# Side-chain variants of a nanobody modelled against a DUF465 protein

The starting design was a 125-residue nanobody modelled against a largely helical surface of a DUF465 domain-containing protein from Gammaproteobacteria. All structures and effects on binding described here were computed by structure prediction, not measured experimentally.

Target sequence: MGISNHELHNEFPQFGELIDELRKNDPTFQHHFRQYAELDQEIEGLERRDAPIGDDQLHQMKQQRLQLKDDLYKTLVKKSNGAT

Starting nanobody: EVQLVESGGGVVQPGRSLRLSCAASGFRISNTSMHWVRQAPGKGLEWIGNIDIGGNKNYNPSLKSLVTISRDDSTNTLYLQMNSLRAEDTAIYYCARPFLFINDPPGDLKGLPYWGKGTLVTVSS

In silico complex, binder last:
């Protein structure tokens, strides 16, 4: 089956190699990437199945996915600049 | 895919202790609240307790002295320790979890969309 539209490589293609490196070598990034991927898979599965979830609950999950994505983006930008 | 598989059930004598396991896959149990629920024959579902993301535990007041919930993040496994078992503790025991990042009040079974298949505990002489 295809990769989610919200998969991190699809969201940030310019950072593809850096994403792969940090997943291997940075435990904090690994943890946050896993959280994002798990939440994304759950949201995608709920929508694909048209599962009975409340609109407010689904909205909360999507807001949390956005927050995790933004946090990952900030890490990628910081690491791509080499400052730390 | 999310899977929850309970184990450790069986026939046990009154007064004995038993530890149930719930092996989780498809997610990390440290990223969600994890719950135990049971259903005695011919009865409704009874919430036993939970362990939340921070490790805080809440128990059904009627069962608080009999049970202990724990988890092992390294094996992704949830546990239920039961002590001083009685015939009325005969039930199918399930582990369950809410949608990720959704907070519902402890004991609200409607907030638990993912369930295991259950493990049967029979307390009998």
């Amino acid at each position: 089956m295809g990769i989610s539209n919200h998969e991190l490589h699809n969201e940030f293609p310019q950072f593809g190699e850096l994403i792969d490196e940090l997943r291997k070598n940075d435990p904090t990034f690994q943890h946050h990437f896993r959280q994002y991927a798990e939440l994304d898979q759950e949201i995608e599965g709920l929508e694909r199945r048209d599962a009975p979830i409340g609109d407010d609950q689904l909205h909360q999950m999507k807001q949390q996915r956005l927050q995790l994505k933004d946090d990952l983006y900030k890490t990628l930008v910081k690491k791509s600049n080499g400052a730390t | 895919e999310v899977q929850l598989v309970e184990s450790g059930g069986g026939v046990v004598q009154p007064g004995r202790s038993l530890r149930l396991s719930c092996a989780a896959s498809g997610f990390r149990i440290s990223n969600t609240s994890m719950h135990w629920v049971r259903q005695a024959p011919g009865k409704g579902l009874e919430w036993i307790g939970n362990i939340d993301i921070g490790g805080n535990k809440n128990y059904n007041p009627s069962l608080k002295s009999l049970v202990t919930i724990s988890r092992d993040d390294s094996t992704n496994t949830l546990y239920l320790q039961m002590n001083s078992l009685r015939a009325e503790d005969t039930a199918i025991y399930y582990c369950a979890r809410p949608f990720l990042f959704i907070n519902d009040p402890p004991g609200d079974l409607k907030g638990l969309p993912y369930w295991g298949k259950g493990t049967l505990v029979t307390v009998s002489s």

Residues are numbered sequentially along each chain, not by an antibody scheme. In the nanobody's CDR1 loop, Arg28 lay against target Arg34 and made a backbone hydrogen bond to Glu38, while Asn31 engaged Gln35 and Glu38. In CDR3, Arg97 and Tyr114 met target Glu42, and a hydrophobic stretch from Phe99 to Ile102 covered target residues between Glu38 and Leu68. This design served as the first lead, and each mutant was made from, and compared with, the current lead.

1. The R97Y change replaced the CDR3 arginine that formed a salt bridge with target Glu42. Predicted binding was reduced, and Arg97 was retained. The mutant could not be placed reliably on the target, but a neutral tyrosine cannot pair charges with glutamate, which probably accounted for the loss.

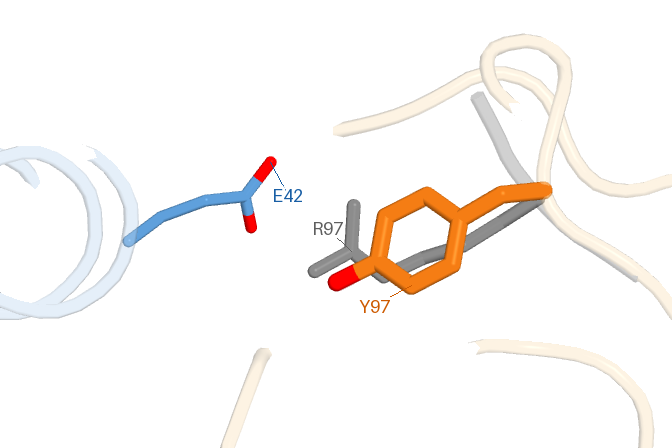
R97Y overlaid on the earlier design's pose near target Glu42, with the old side chain gray, the new one orange and target residues blue. Throughout, dashed lines are the polar contacts of just the one model drawn; the text counts only contacts that most of the models share.

2. Tyr114 of CDR3, which rested against the same glutamate, was exchanged in Y114H. The mutant was a poorer predicted binder and was set aside. Its position on the target was uncertain, so it could only be suggested that the smaller, more polar ring covered Glu42 less well.

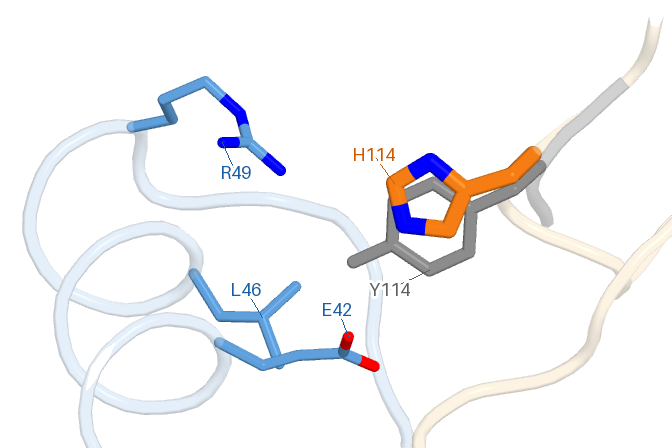
Y114H with target Glu42, Leu46 and Arg49.

3. In F99M, methionine replaced the CDR3 phenylalanine lying on a hydrophobic patch formed by target Leu46, Ile53 and Met61. The modelled interaction got weaker, so Phe99 stayed. No dependable binding geometry emerged. Although methionine is also nonpolar, its flexible chain may have been a poor substitute for a broad, rigid ring.

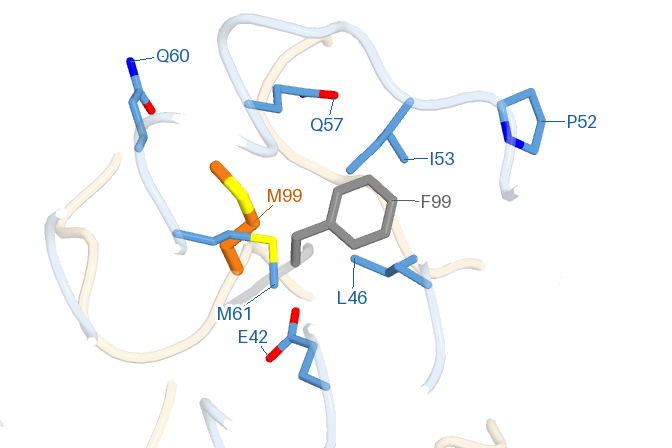
F99M among target residues including Leu46, Ile53 and Met61.

4. The N31F change removed a CDR1 asparagine that hydrogen-bonded to target Gln35 and Glu38 and also leaned on Gln35. Predicted binding was improved, and the mutant became the current lead. Phe31 spread across target His31, Arg34, Gln35 and Glu38, which share one face of a helix. These polar residues offer a ring and methylene groups for packing, and covering them apparently outweighed the lost hydrogen bonds.

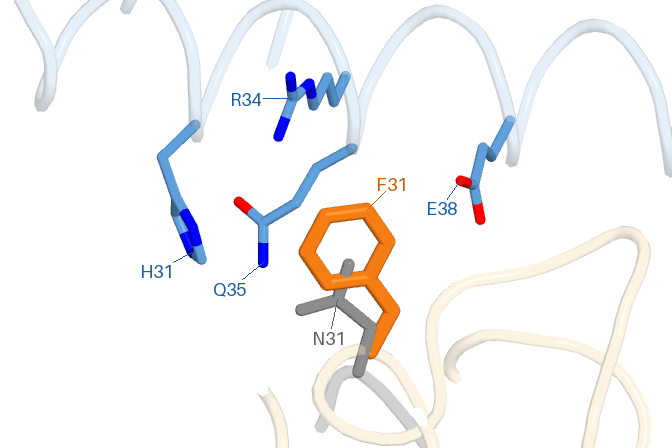
N31F with target His31, Arg34, Gln35 and Glu38.

5. R28T shortened a CDR1 residue that, in the current lead, held target Glu38 through a backbone hydrogen bond. The mutant was predicted to bind more tightly, and Thr28 was carried forward alongside Phe31. Threonine preserved the backbone bond and added a side-chain hydrogen bond to Glu38. A hydroxyl held close to the backbone seemed better placed for this carboxylate than the distant charge of arginine.

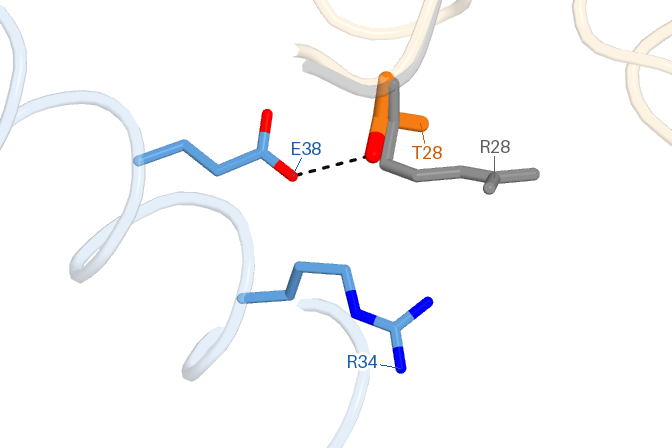
R28T beside target Arg34 and Glu38.

6. Asp104 of CDR3, which only grazed target Gln57, lost its charge in D104Q. Predicted binding was essentially unchanged, and the current lead was kept. Gln104 found no consistent partner on the target, suggesting that this peripheral position contributed little with either residue.

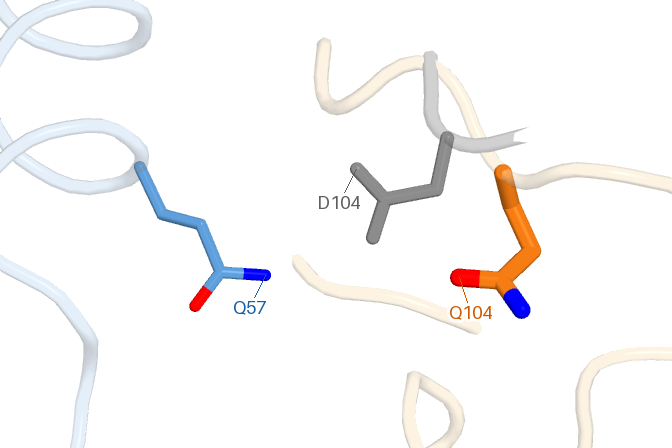
D104Q near target Gln57.

7. F31W enlarged the CDR1 ring that covered target His31, Arg34, Gln35 and Glu38. The change was predicted to destabilize the complex severely and was not adopted. Tryptophan still reached His31, Gln35 and Glu38, but no longer Arg34. The bulkier indole probably could not settle along the helix as the phenyl ring had.

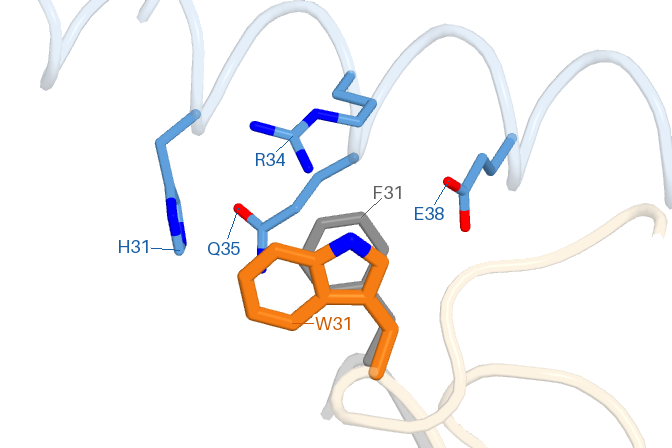
F31W with target His31, Arg34, Gln35 and Glu38.

8. In F101G, CDR3 lost the side chain that lay against target Leu39, Gln64 and Leu68. The modelled interaction got stronger, and Gly101 joined Thr28 and Phe31 in the current lead. Glycine made only glancing contact with Leu39, Gln60, Met61 and Gln64, so its own contacts did not explain the gain. Removing the ring may have relieved crowding, or freed the backbone to seat neighboring residues better.

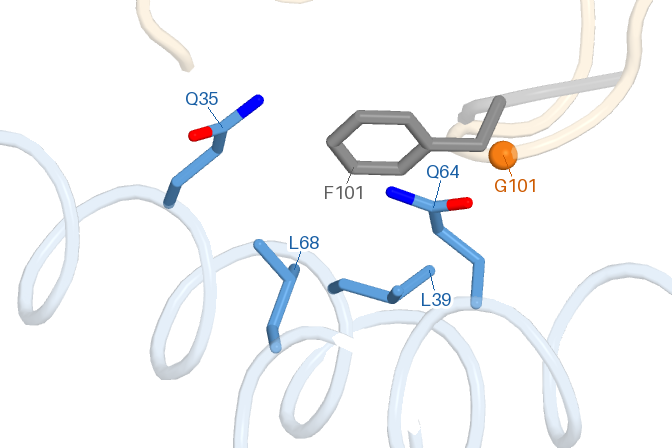
F101G with target Gln35, Leu39, Gln64 and Leu68.

9. F31N restored the original CDR1 asparagine in place of the ring spanning target His31, Arg34, Gln35 and Glu38. This mutant was predicted to bind more weakly, and Phe31 remained. Asn31 touched Gln35 and hydrogen-bonded to Glu38 but left target His31 and Arg34 uncovered. Broad packing thus appeared to matter with Thr28 and Gly101 present as well.

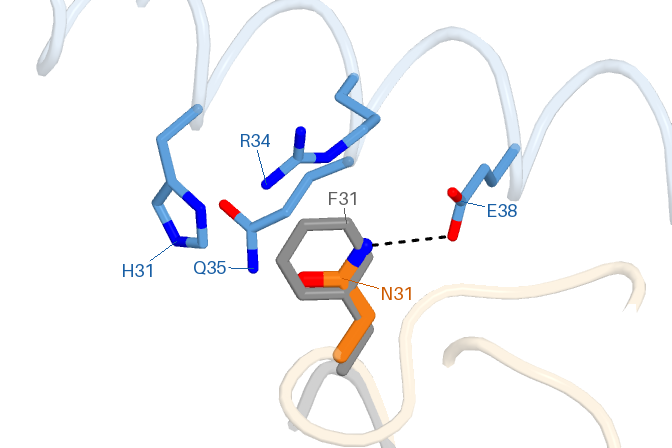
F31N with target His31, Arg34, Gln35 and Glu38.

10. With R97K, lysine took the place of the CDR3 arginine paired with target Glu42. Predicted binding was sharply reduced, and the change was dropped. The mutant's placement was too uncertain to assign contacts. Positive charge alone seemed insufficient, perhaps because the site needed the reach and flat hydrogen-bonding group of arginine, a combination that neither lysine nor tyrosine supplies.

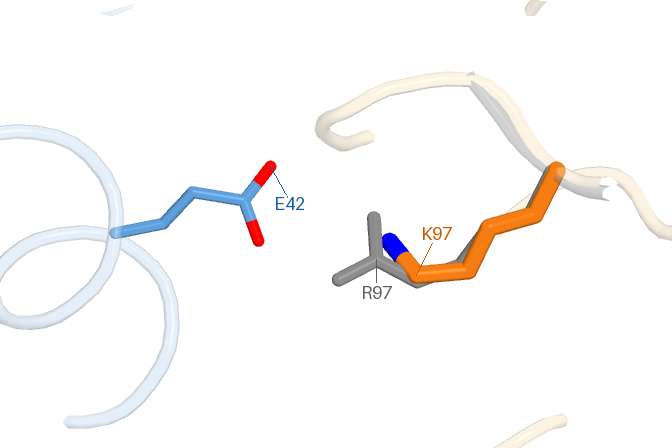
R97K overlaid on the earlier design's pose, with target Glu42.

11. G101N added a polar side chain where the CDR3 glycine had skimmed target Leu39, Gln60, Met61 and Gln64. The result was a far poorer predicted binder, so Gly101 was kept. Asparagine pressed against Leu39 and Gln64, as phenylalanine had. Since both made fuller contact yet fared worse than glycine, the position probably favored minimal bulk or a backbone shape most accessible to glycine.

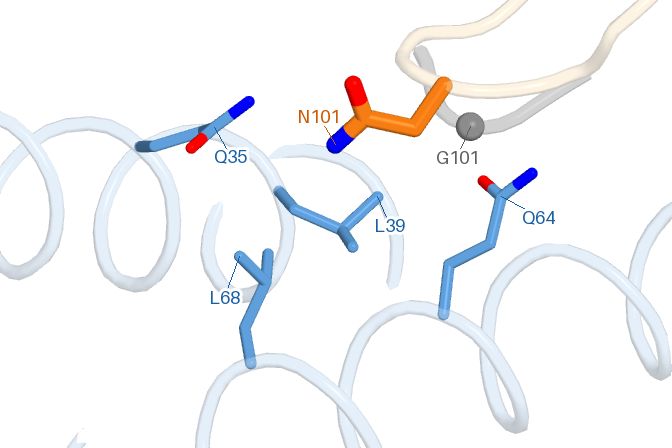
G101N with target Gln35, Leu39, Gln64 and Leu68.

12. L100I altered the CDR3 leucine that nestled against target Glu38, Leu39 and Glu42 and made a backbone hydrogen bond to Glu42. The modelled interaction got weaker, leaving the current lead in place. Isoleucine retained all these contacts, which therefore offered no explanation. Branching nearer the backbone may have subtly worsened the fit.

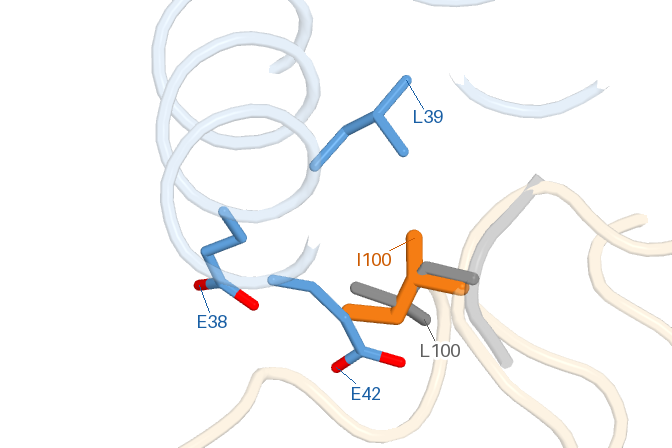
L100I with target Glu38, Leu39 and Glu42.

13. Ile102 of CDR3, seated against target Gln57, Gln60 and Met61, became aspartate in I102D. The mutant was predicted to bind much more weakly and was discarded. No trustworthy arrangement of the complex was obtained. A short, charged side chain would plausibly lose nonpolar packing with the methionine and the glutamine stems, while being costly to withdraw from water.

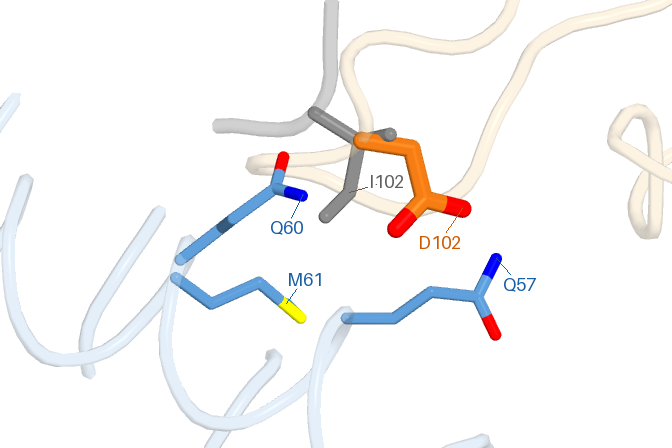
I102D overlaid on the earlier design's pose, with target Gln57, Gln60 and Met61.

14. L100R introduced a positive charge where the CDR3 leucine met target Glu38, Leu39 and Glu42. Predicted binding was greatly reduced, and Leu100 was retained. Yet arginine formed salt bridges with both glutamates, still lay against Glu38 and Leu39, and kept the backbone bond to Glu42, while nanobody Tyr114 gained a hydrogen bond to Glu42. Only the packing against Glu42 disappeared, so the contacts hardly explained so large a loss. The new charge pairs may not have repaid the cost of burying arginine in a space suited to leucine.

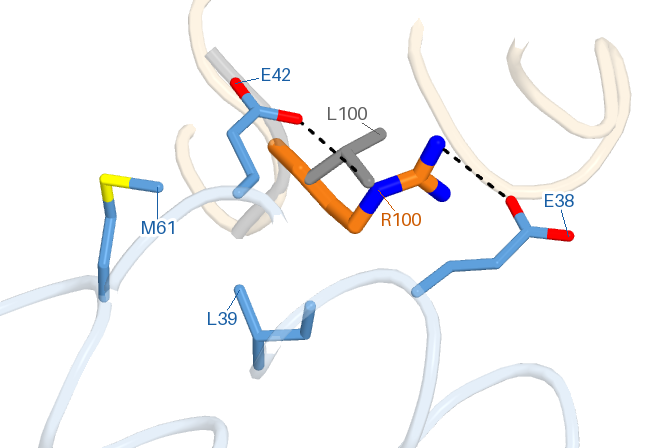
L100R with target Glu38, Leu39, Glu42 and Met61.

15. In N103Y, tyrosine replaced a CDR3 asparagine in marginal contact with target Gln60. The modelled interaction stayed about as strong, and the change was not carried forward. Tyr103 hydrogen-bonded to Gln60 through its backbone, and the ring itself apparently added little at this edge of the interface.

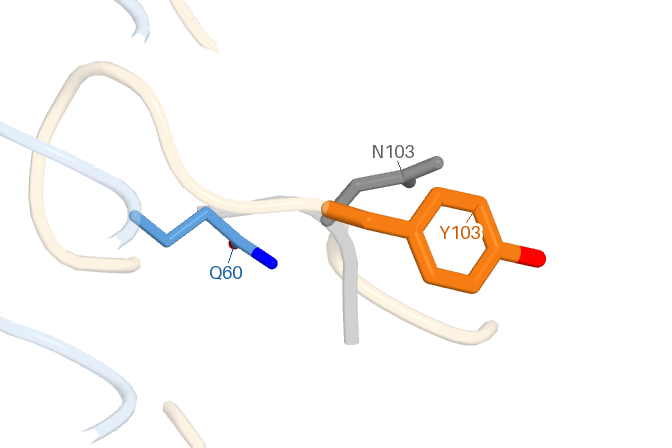
N103Y near target Gln60.

16. F99I put a branched aliphatic residue in place of the CDR3 ring resting on target Leu46, Ile53 and Met61. It was predicted to destabilize the complex markedly, and Phe99 was kept. Isoleucine contacted Glu42, Ile53 and Met61 but lost Leu46. Together with F99M, this suggested that spanning the patch depended on the shape of phenylalanine as well as its hydrophobicity.

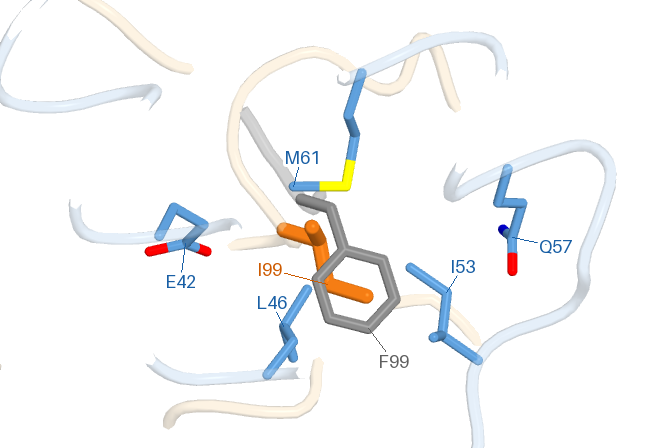
F99I with target Glu42, Leu46, Ile53, Gln57 and Met61.

The highest-ranked design was mutant 8, which combined R28T, N31F and F101G. It was a far better predicted binder than the starting design, although its interface was modelled with only moderate confidence.

Final nanobody: EVQLVESGGGVVQPGRSLRLSCAASGFTISFTSMHWVRQAPGKGLEWIGNIDIGGNKNYNPSLKSLVTISRDDSTNTLYLQMNSLRAEDTAIYYCARPFLGINDPPGDLKGLPYWGKGTLVTVSS

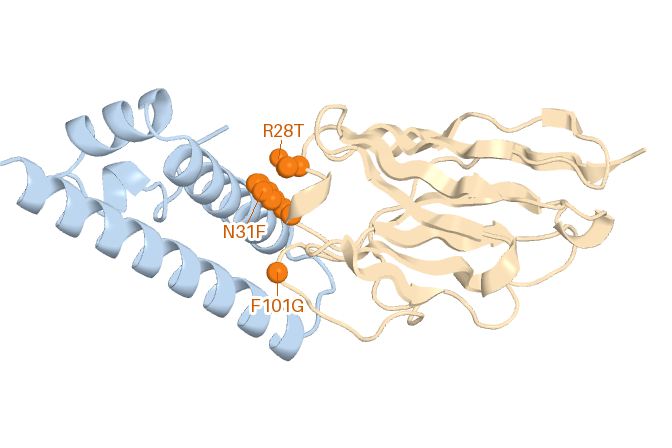
The whole final complex, with the target pale blue, the nanobody pale orange and side chains that differ from the start as orange spheres.

Overall, the predictions favored a binder that combined closely fitted nonpolar side chains with specific polar contacts to target Glu38 and Glu42. In CDR1, they preferred a short hydrogen-bond donor, Thr28, for Glu38, and a phenyl ring, Phe31, along the helix from target His31 to Glu38. In CDR3, they favored Arg97 and Tyr114 at Glu42, Phe99 across Leu46, Ile53 and Met61, Leu100 beside Leu39, and nonpolar Ile102 against Gln57, Gln60 and Met61. Glycine was the best residue tried at binder position 101, whereas the changes at 103 and 104 made little difference. The predictions argued against arginine at 100, aspartate at 102 and asparagine at 31 or 101. They also disfavored seemingly conservative exchanges at the main contacts, including F31W, R97K, F99I and L100I, which implied that side-chain shape mattered as well as chemical class.